Student: The target is a bacterial cupin type-2 domain-containing protein, and the binder is a nanobody.

Target sequence: MKNLFDKKNIDWSKEISEILATGSNVRVERIVSTGQSSPKDFWYDQEEFEWVCVIQGEGIIDWADGARRTLKVGDWVLISPHEKHRVSSTTKEPPCIWLAFFWKE

Starting nanobody: EVQLQESGGGLVQAGGSLRLSCAASGSISKYYVMGWYRQAPGKQREVVAVIYSGGSTNYVDSVKGRFTISRDNAKNTVYLQMNSLKPEDTAVYYCNVSKTHRLEGDEWGKGTLVTVSS

The predicted pose of the binder on its target:
Amino acid sequence: MKNLFDKKNIDWSKEISEILATGSNVRVERIVSTGQSSPKDFWYDQEEFEWVCVIQGEGIIDWADGARRTLKVGDWVLISPHEKHRVSSTTKEPPCIWLAFFWKE
Amino acid sequence: EVQLQESGGGLVQAGGSLRLSCAASGSISKYYVMGWYRQAPGKQREVVAVIYSGGSTNYVDSVKGRFTISRDNAKNTVYLQMNSLKPEDTAVYYCNVSKTHRLEGDEWGKGTLVTVSS
């Protein structure tokens, strides 16, 4: 039985992303952060839609326009293509687990 | 998994140009994001440029307009054209590929040294 809360694939030195499923234009990732944040002075500007939910711990997403969202367990956001964003904080104990869906039109 | 080998580094005067290459031992077409990173002595490794599987590119602000990332899937190679080089660009440059959205992903190269003299 597969479980999103499985403690496997945790690396305390870096963020780990695991592909759970793929389709023609979609990818599902399980992402485990252990206190990591996005690269300094870099805004993600990705090609895909991203629907992302926090299922354990907490994470903070910043947008280039100054918006900020603290995502707690059960919180989610939809990020549109080229919407500039970054993760400014994640919890280490417990690890922050994200469930993310990436797709193109 | 692939193995990555960077080349094209060296000593260059400020204002000059270099072209870095990152040759992969196998197909790079399955990777979602590929990129160049650099580490100056005593500093943390930082992202320089990334190219996504669909061809979109993204750069750290300090290199915009001066650096261009590109790829050739037939040659399994990612390039970084570096123009108008400055002494602060001096670093070891690494390439990286990822099957996920994560920038510092599955495989790293061994690095190539770029030194920009004033």

How does it sit?

Tutor: Every structure and binding effect here is computed, not measured. Numbering runs sequentially along each chain, without an antibody scheme. CDR2 lies along the target's loop from Phe42 to Glu47, with framework Val47 against target Pro39 and Phe42. CDR3 reaches strands bearing target Ile19, Glu29, Ile31 and Phe102, while Tyr32 in CDR1 meets target Arg27 and Glu48. Each candidate is compared with the template, the best design so far.

Student: What does p.Ser53Asp/p.Ser56Tyr do in CDR2?

Tutor: It ranks better and becomes the template. Ser53 only grazed the target, whereas Asp53 forms a salt bridge with target Lys104. Tyr56 gives up serine's side-chain hydrogen bond to target Glu47 but bonds to Asp45 and packs against His82. Either change could supply the gain.

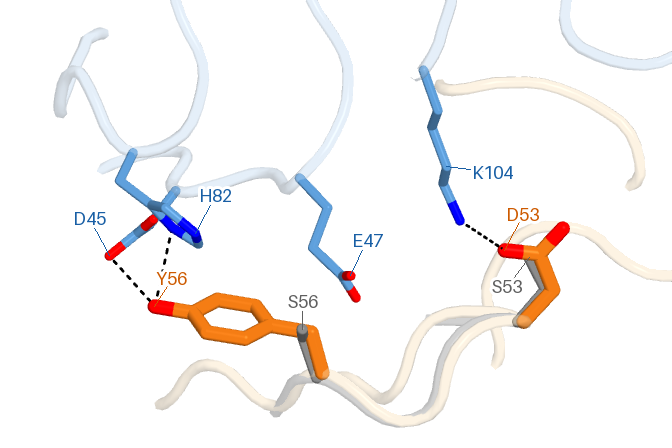
The p.Ser53Asp/p.Ser56Tyr changes near target Asp45, Glu47, His82 and Lys104, with old side chains gray, new ones orange and target residues blue. Here and below, any dashes link polar atoms that lie close in one sampled model; only those that persist from model to model count as bonds in the text.

Student: And p.Tyr32Arg/p.Asn58Met/p.His101Arg?

Tutor: Predicted affinity is far lower, with no reliable placement of the nanobody. The replaced residues had hydrogen-bonded to target Glu48, the Trp43 backbone and Glu29, respectively. No single change can be blamed.

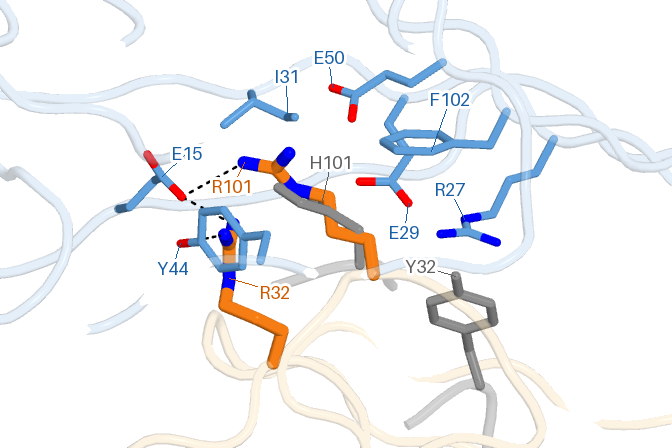
The p.Tyr32Arg and p.His101Arg changes, with target Arg27, Glu29, Ile31 and Phe102.

Student: How about p.Tyr32Arg/p.Tyr56Asp?

Tutor: This ranks far worse, and its pose is uncertain. Judging from the tyrosines' contacts, Arg32 would face target Arg27 and Asp56 would face target Asp45 and Glu47, so either might suffer repulsion.

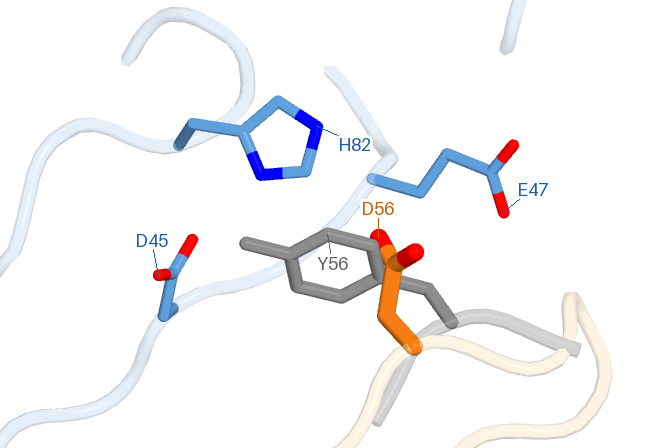
The p.Tyr56Asp change, with target Asp45, Glu47 and His82.

Student: What about p.Tyr32Asp alone?

Tutor: It ranks far worse, with no dependable pose. Aspartate might seem suited to target Arg27, but it probably forfeits the ring's packing and brings negative charge near target Glu48.

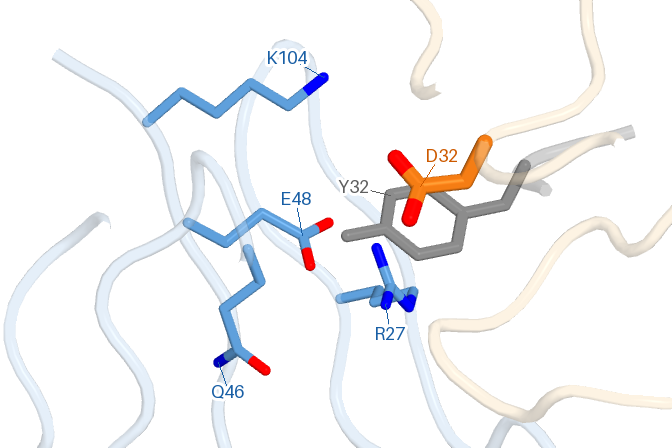
The p.Tyr32Asp change, with target Arg27, Gln46, Glu48 and Lys104.

Student: How does p.Gly55Thr/p.Tyr56His fare?

Tutor: Its predicted affinity is much lower. His56 keeps most of tyrosine's contacts with target Asp45, Glu47 and His82, and Thr55 loses only glycine's faint touch on Glu47, so contacts explain little. Perhaps this turn needs glycine's flexibility.

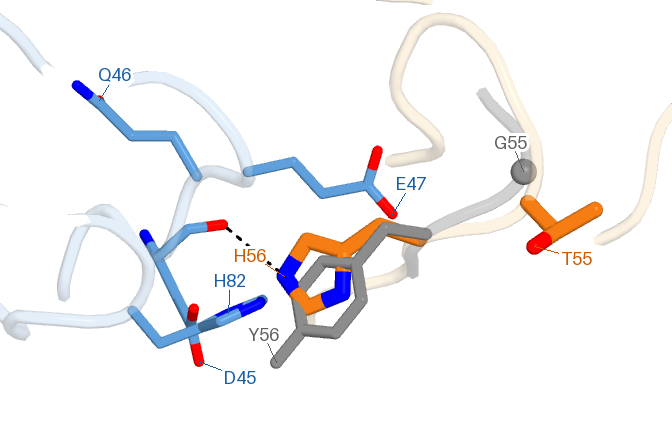
The p.Gly55Thr/p.Tyr56His changes, with target Asp45, Gln46, Glu47 and His82.

Student: In CDR3, what does p.His101Ser give?

Tutor: Higher predicted affinity, so Ser101 joins the template. It keeps histidine's backbone and side-chain hydrogen bonds to target Glu29 and its packing against target Phe102, while losing touch with Ile31. A small donor may simply fit more comfortably.

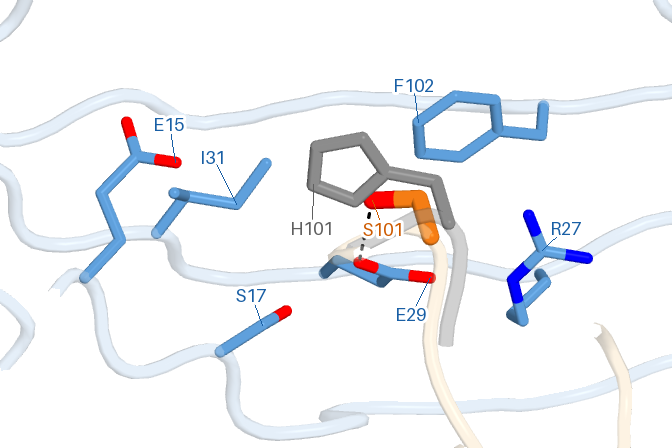
The p.His101Ser change, with target Glu29, Ile31 and Phe102.

Student: And p.Tyr59Ile, in CDR2?

Tutor: It ranks better and is carried forward. Tyr59 only brushed target Phe42, and Ile59 makes no lasting contact. Binder Val50 now packs against Phe42, though binder Val47 and Val60 lose contacts, so the benefit is presumably indirect.

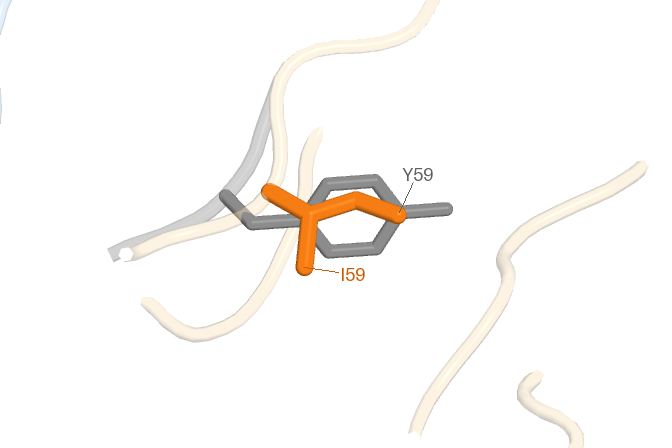
The p.Tyr59Ile change, with no target residue near enough to draw.

Student: What happens with p.Asn58Lys/p.Ser101Tyr?

Tutor: Predicted affinity is far lower, and no trustworthy pose emerges. Asn58 had bonded to the target's Trp43 backbone, and Ser101 to target Glu29. Either larger replacement might crowd out those bonds.

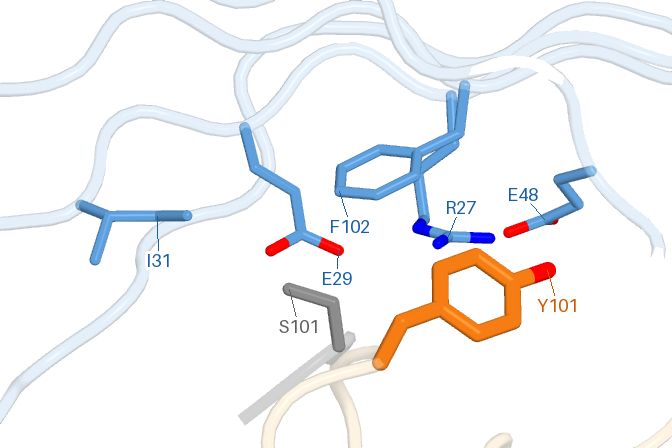
The p.Ser101Tyr change, overlaid on the template's pose, with target Arg27, Glu29, Ile31 and Phe102.

Student: What of p.Arg102Leu/p.Leu103Gly, in CDR3?

Tutor: That candidate ranks far worse and cannot be placed with confidence. In the template, Arg102 forms a salt bridge with target Glu15 and packs against Ile31, while Leu103 rests on target Phe42 and Tyr44. The pair removes both a matched charge and a hydrophobic side chain.

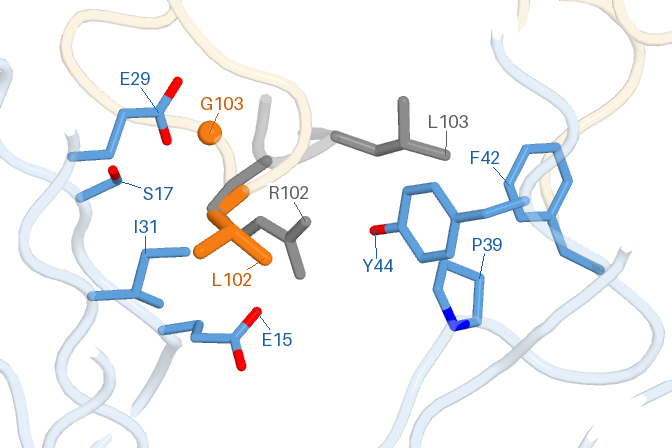
The p.Arg102Leu/p.Leu103Gly changes, overlaid on the template's pose, with target Glu15, Ile31, Phe42 and Tyr44.

Student: And p.Tyr32Glu/p.Lys99Val/p.Arg102Tyr?

Tutor: Much lower predicted affinity, with the pose unresolved. Lys99 hardly reached target Ile19, so the likelier costs are Tyr32's packing on target Arg27 and Arg102's salt bridge, though neither is isolated.

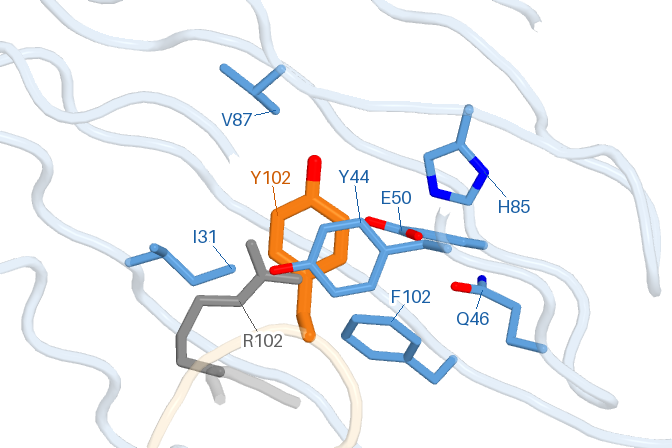
The p.Arg102Tyr change, with target Ile31, Tyr44, Gln46 and Glu50.

Student: How does p.Tyr32Leu compare?

Tutor: It ranks about the same, and the template keeps tyrosine. By now Tyr32 only packs against target Arg27, and leucine does likewise. An aromatic ring seems unnecessary for that job.

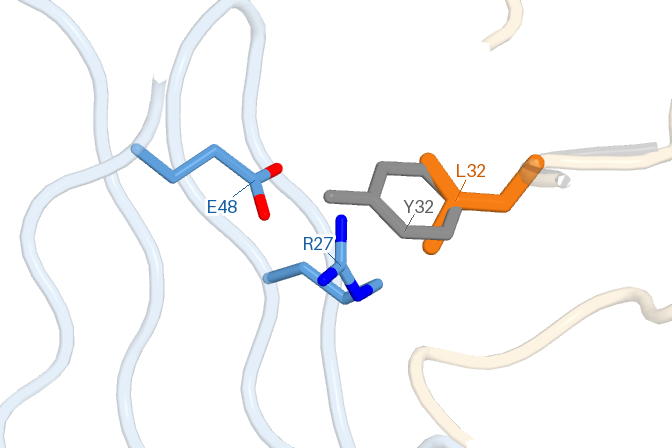
The p.Tyr32Leu change, with target Arg27 and Glu48.

Student: What does p.Thr100Tyr/p.Leu103Trp do?

Tutor: It ranks far worse, without a credible pose. Binder Thr100 lay against target Ser17 and Ile19, and Leu103 against target Phe42 and Tyr44. One or both sites may lack room for a large ring.

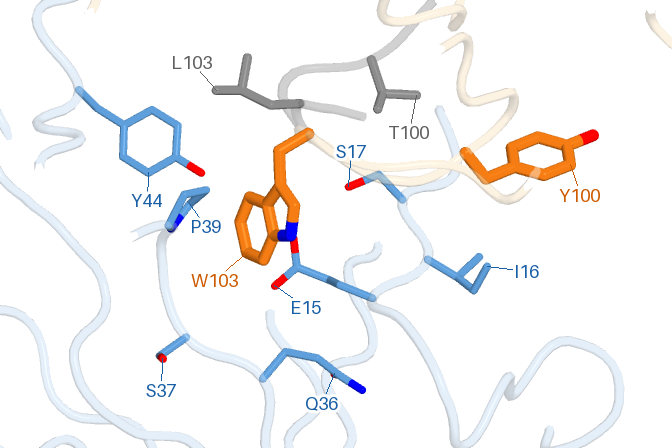
The p.Thr100Tyr/p.Leu103Trp changes, with target Glu15, Ser17, Pro39 and Tyr44.

Student: And p.Tyr52Phe, in CDR2?

Tutor: Predicted affinity is lower. Tyr52 was only skimming target Tyr44 and Asp45, while Phe52 packs against Asp45. Binder Asp53 also comes near the like-charged target Glu48. That, or losing a hydroxyl beside a polar loop, may be the cost, but the contacts do not settle it.

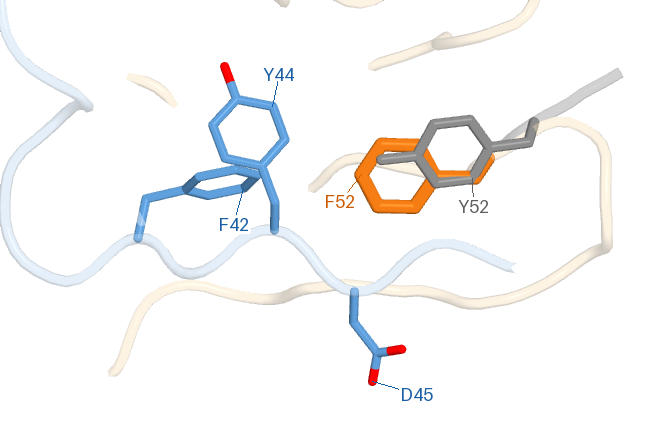
The p.Tyr52Phe change, with target Phe42, Tyr44 and Asp45.

Student: How about p.Val33Leu/p.Tyr56Ser/p.Asn58Ser?

Tutor: This ranks better and becomes the template. Back as serine, residue 56 trades its contacts with target Asp45 and His82 for hydrogen bonds to Glu47. Ser58 keeps asparagine's contacts with target Phe42 and Trp43 and adds a bond to the Asp45 backbone, which binder Tyr52 now bonds to as well. Residue 33 in CDR1 makes no persistent contact either way. Smaller side chains may let CDR2 settle closer, but the credit cannot be divided.

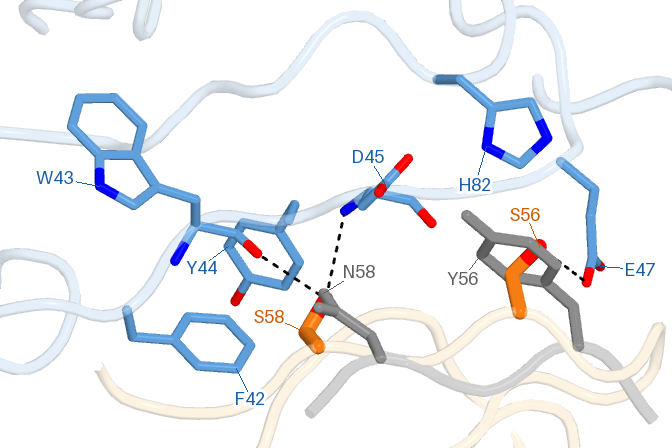
The p.Tyr56Ser and p.Asn58Ser changes, with target Phe42, Trp43, Asp45 and Glu47.

Student: What about p.Ser56Val/p.Glu104Gln?

Tutor: Predicted affinity is far lower. Val56 packs against target Asp45, Glu47 and His82 but loses serine's hydrogen bonds to Glu47, and binder Gly55 and Ser58 also lose bonds. In CDR3, Gln104 drops the backbone bond that Glu104 made to target Lys14. Either loss could matter.

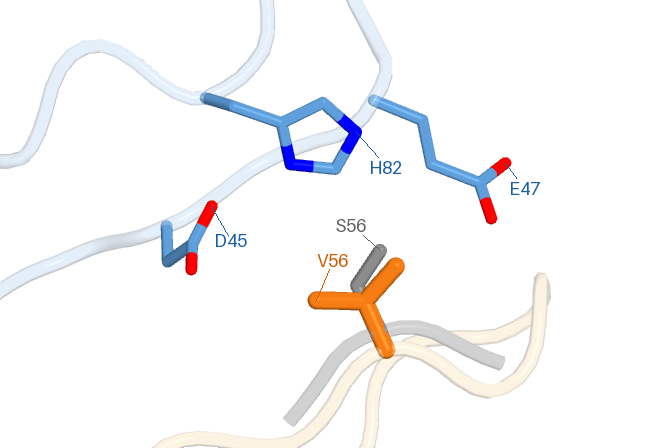
The p.Ser56Val change, with target Asp45, Glu47 and His82.

Student: And p.Tyr32Thr?

Tutor: It ranks worse. Threonine scarcely reaches target Arg27, where tyrosine packed, and binder Ser101 loses its side-chain bond to target Glu29. Since leucine held level and aspartate fell sharply, this position appears to favor an uncharged side chain with enough reach.

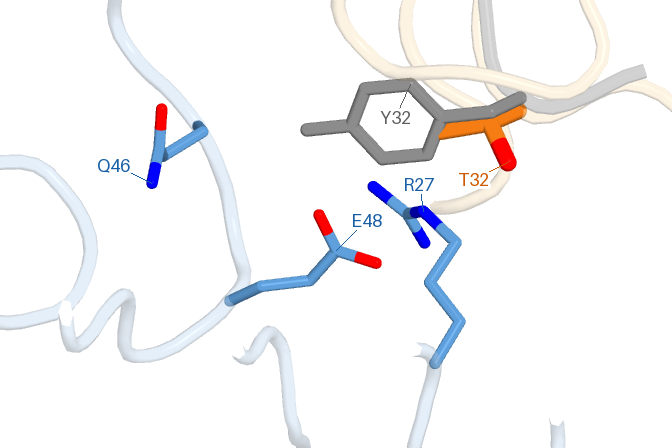
The p.Tyr32Thr change, with target Arg27, Gln46 and Glu48.

Student: Which design comes out best overall?

Tutor: The one carrying p.Val33Leu/p.Ser53Asp/p.Asn58Ser/p.Tyr59Ile/p.His101Ser, with residue 56 back at serine. It ranks far better than the start, and its modelled interface is confident.

Final nanobody: EVQLQESGGGLVQAGGSLRLSCAASGSISKYYLMGWYRQAPGKQREVVAVIYDGGSTSIVDSVKGRFTISRDNAKNTVYLQMNSLKPEDTAVYYCNVSKTSRLEGDEWGKGTLVTVSS

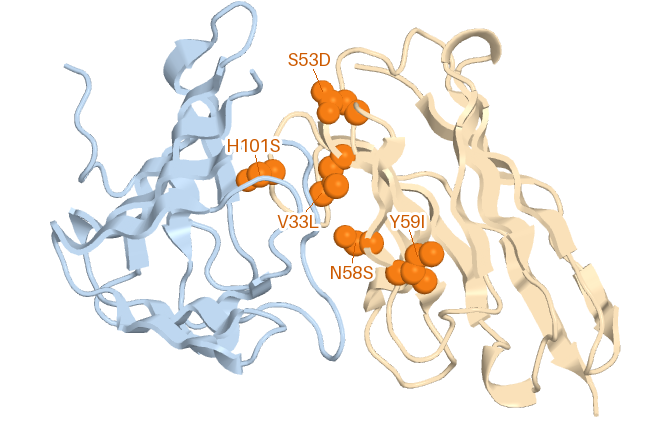
The whole final complex, with the target pale blue, the binder pale orange and side chains differing from the start as orange spheres.

Student: So what does this target want from a binder?

Tutor: The predictions favor hydrogen bonding along its acidic loop, with binder Tyr52 and Ser58 meeting the target's backbone at Trp43 and Asp45, and Gly54, Gly55 and Ser56 holding target Glu47. Binder Asp53 pairs with target Lys104, despite acidic neighbors. Hydrophobic binder residues Val47, Val50, Val60 and Leu103 cover target Phe42, and Ile59 is favored without touching it.

In CDR3, they favor compact Thr100 against target Ser17 and Ile19, a small donor at 101 for target Glu29, and positive Arg102 for target Glu15. Binder position 32 suits tyrosine or leucine against target Arg27.

On single changes, they disfavor aspartate or threonine at binder position 32 and phenylalanine at 52. Less certainly, since these come only in combinations, they argue against other charges at 32, replacing Gly55 or Arg102, long side chains at 58, large rings at 100, 101 or 103, and aspartate, histidine or valine at 56.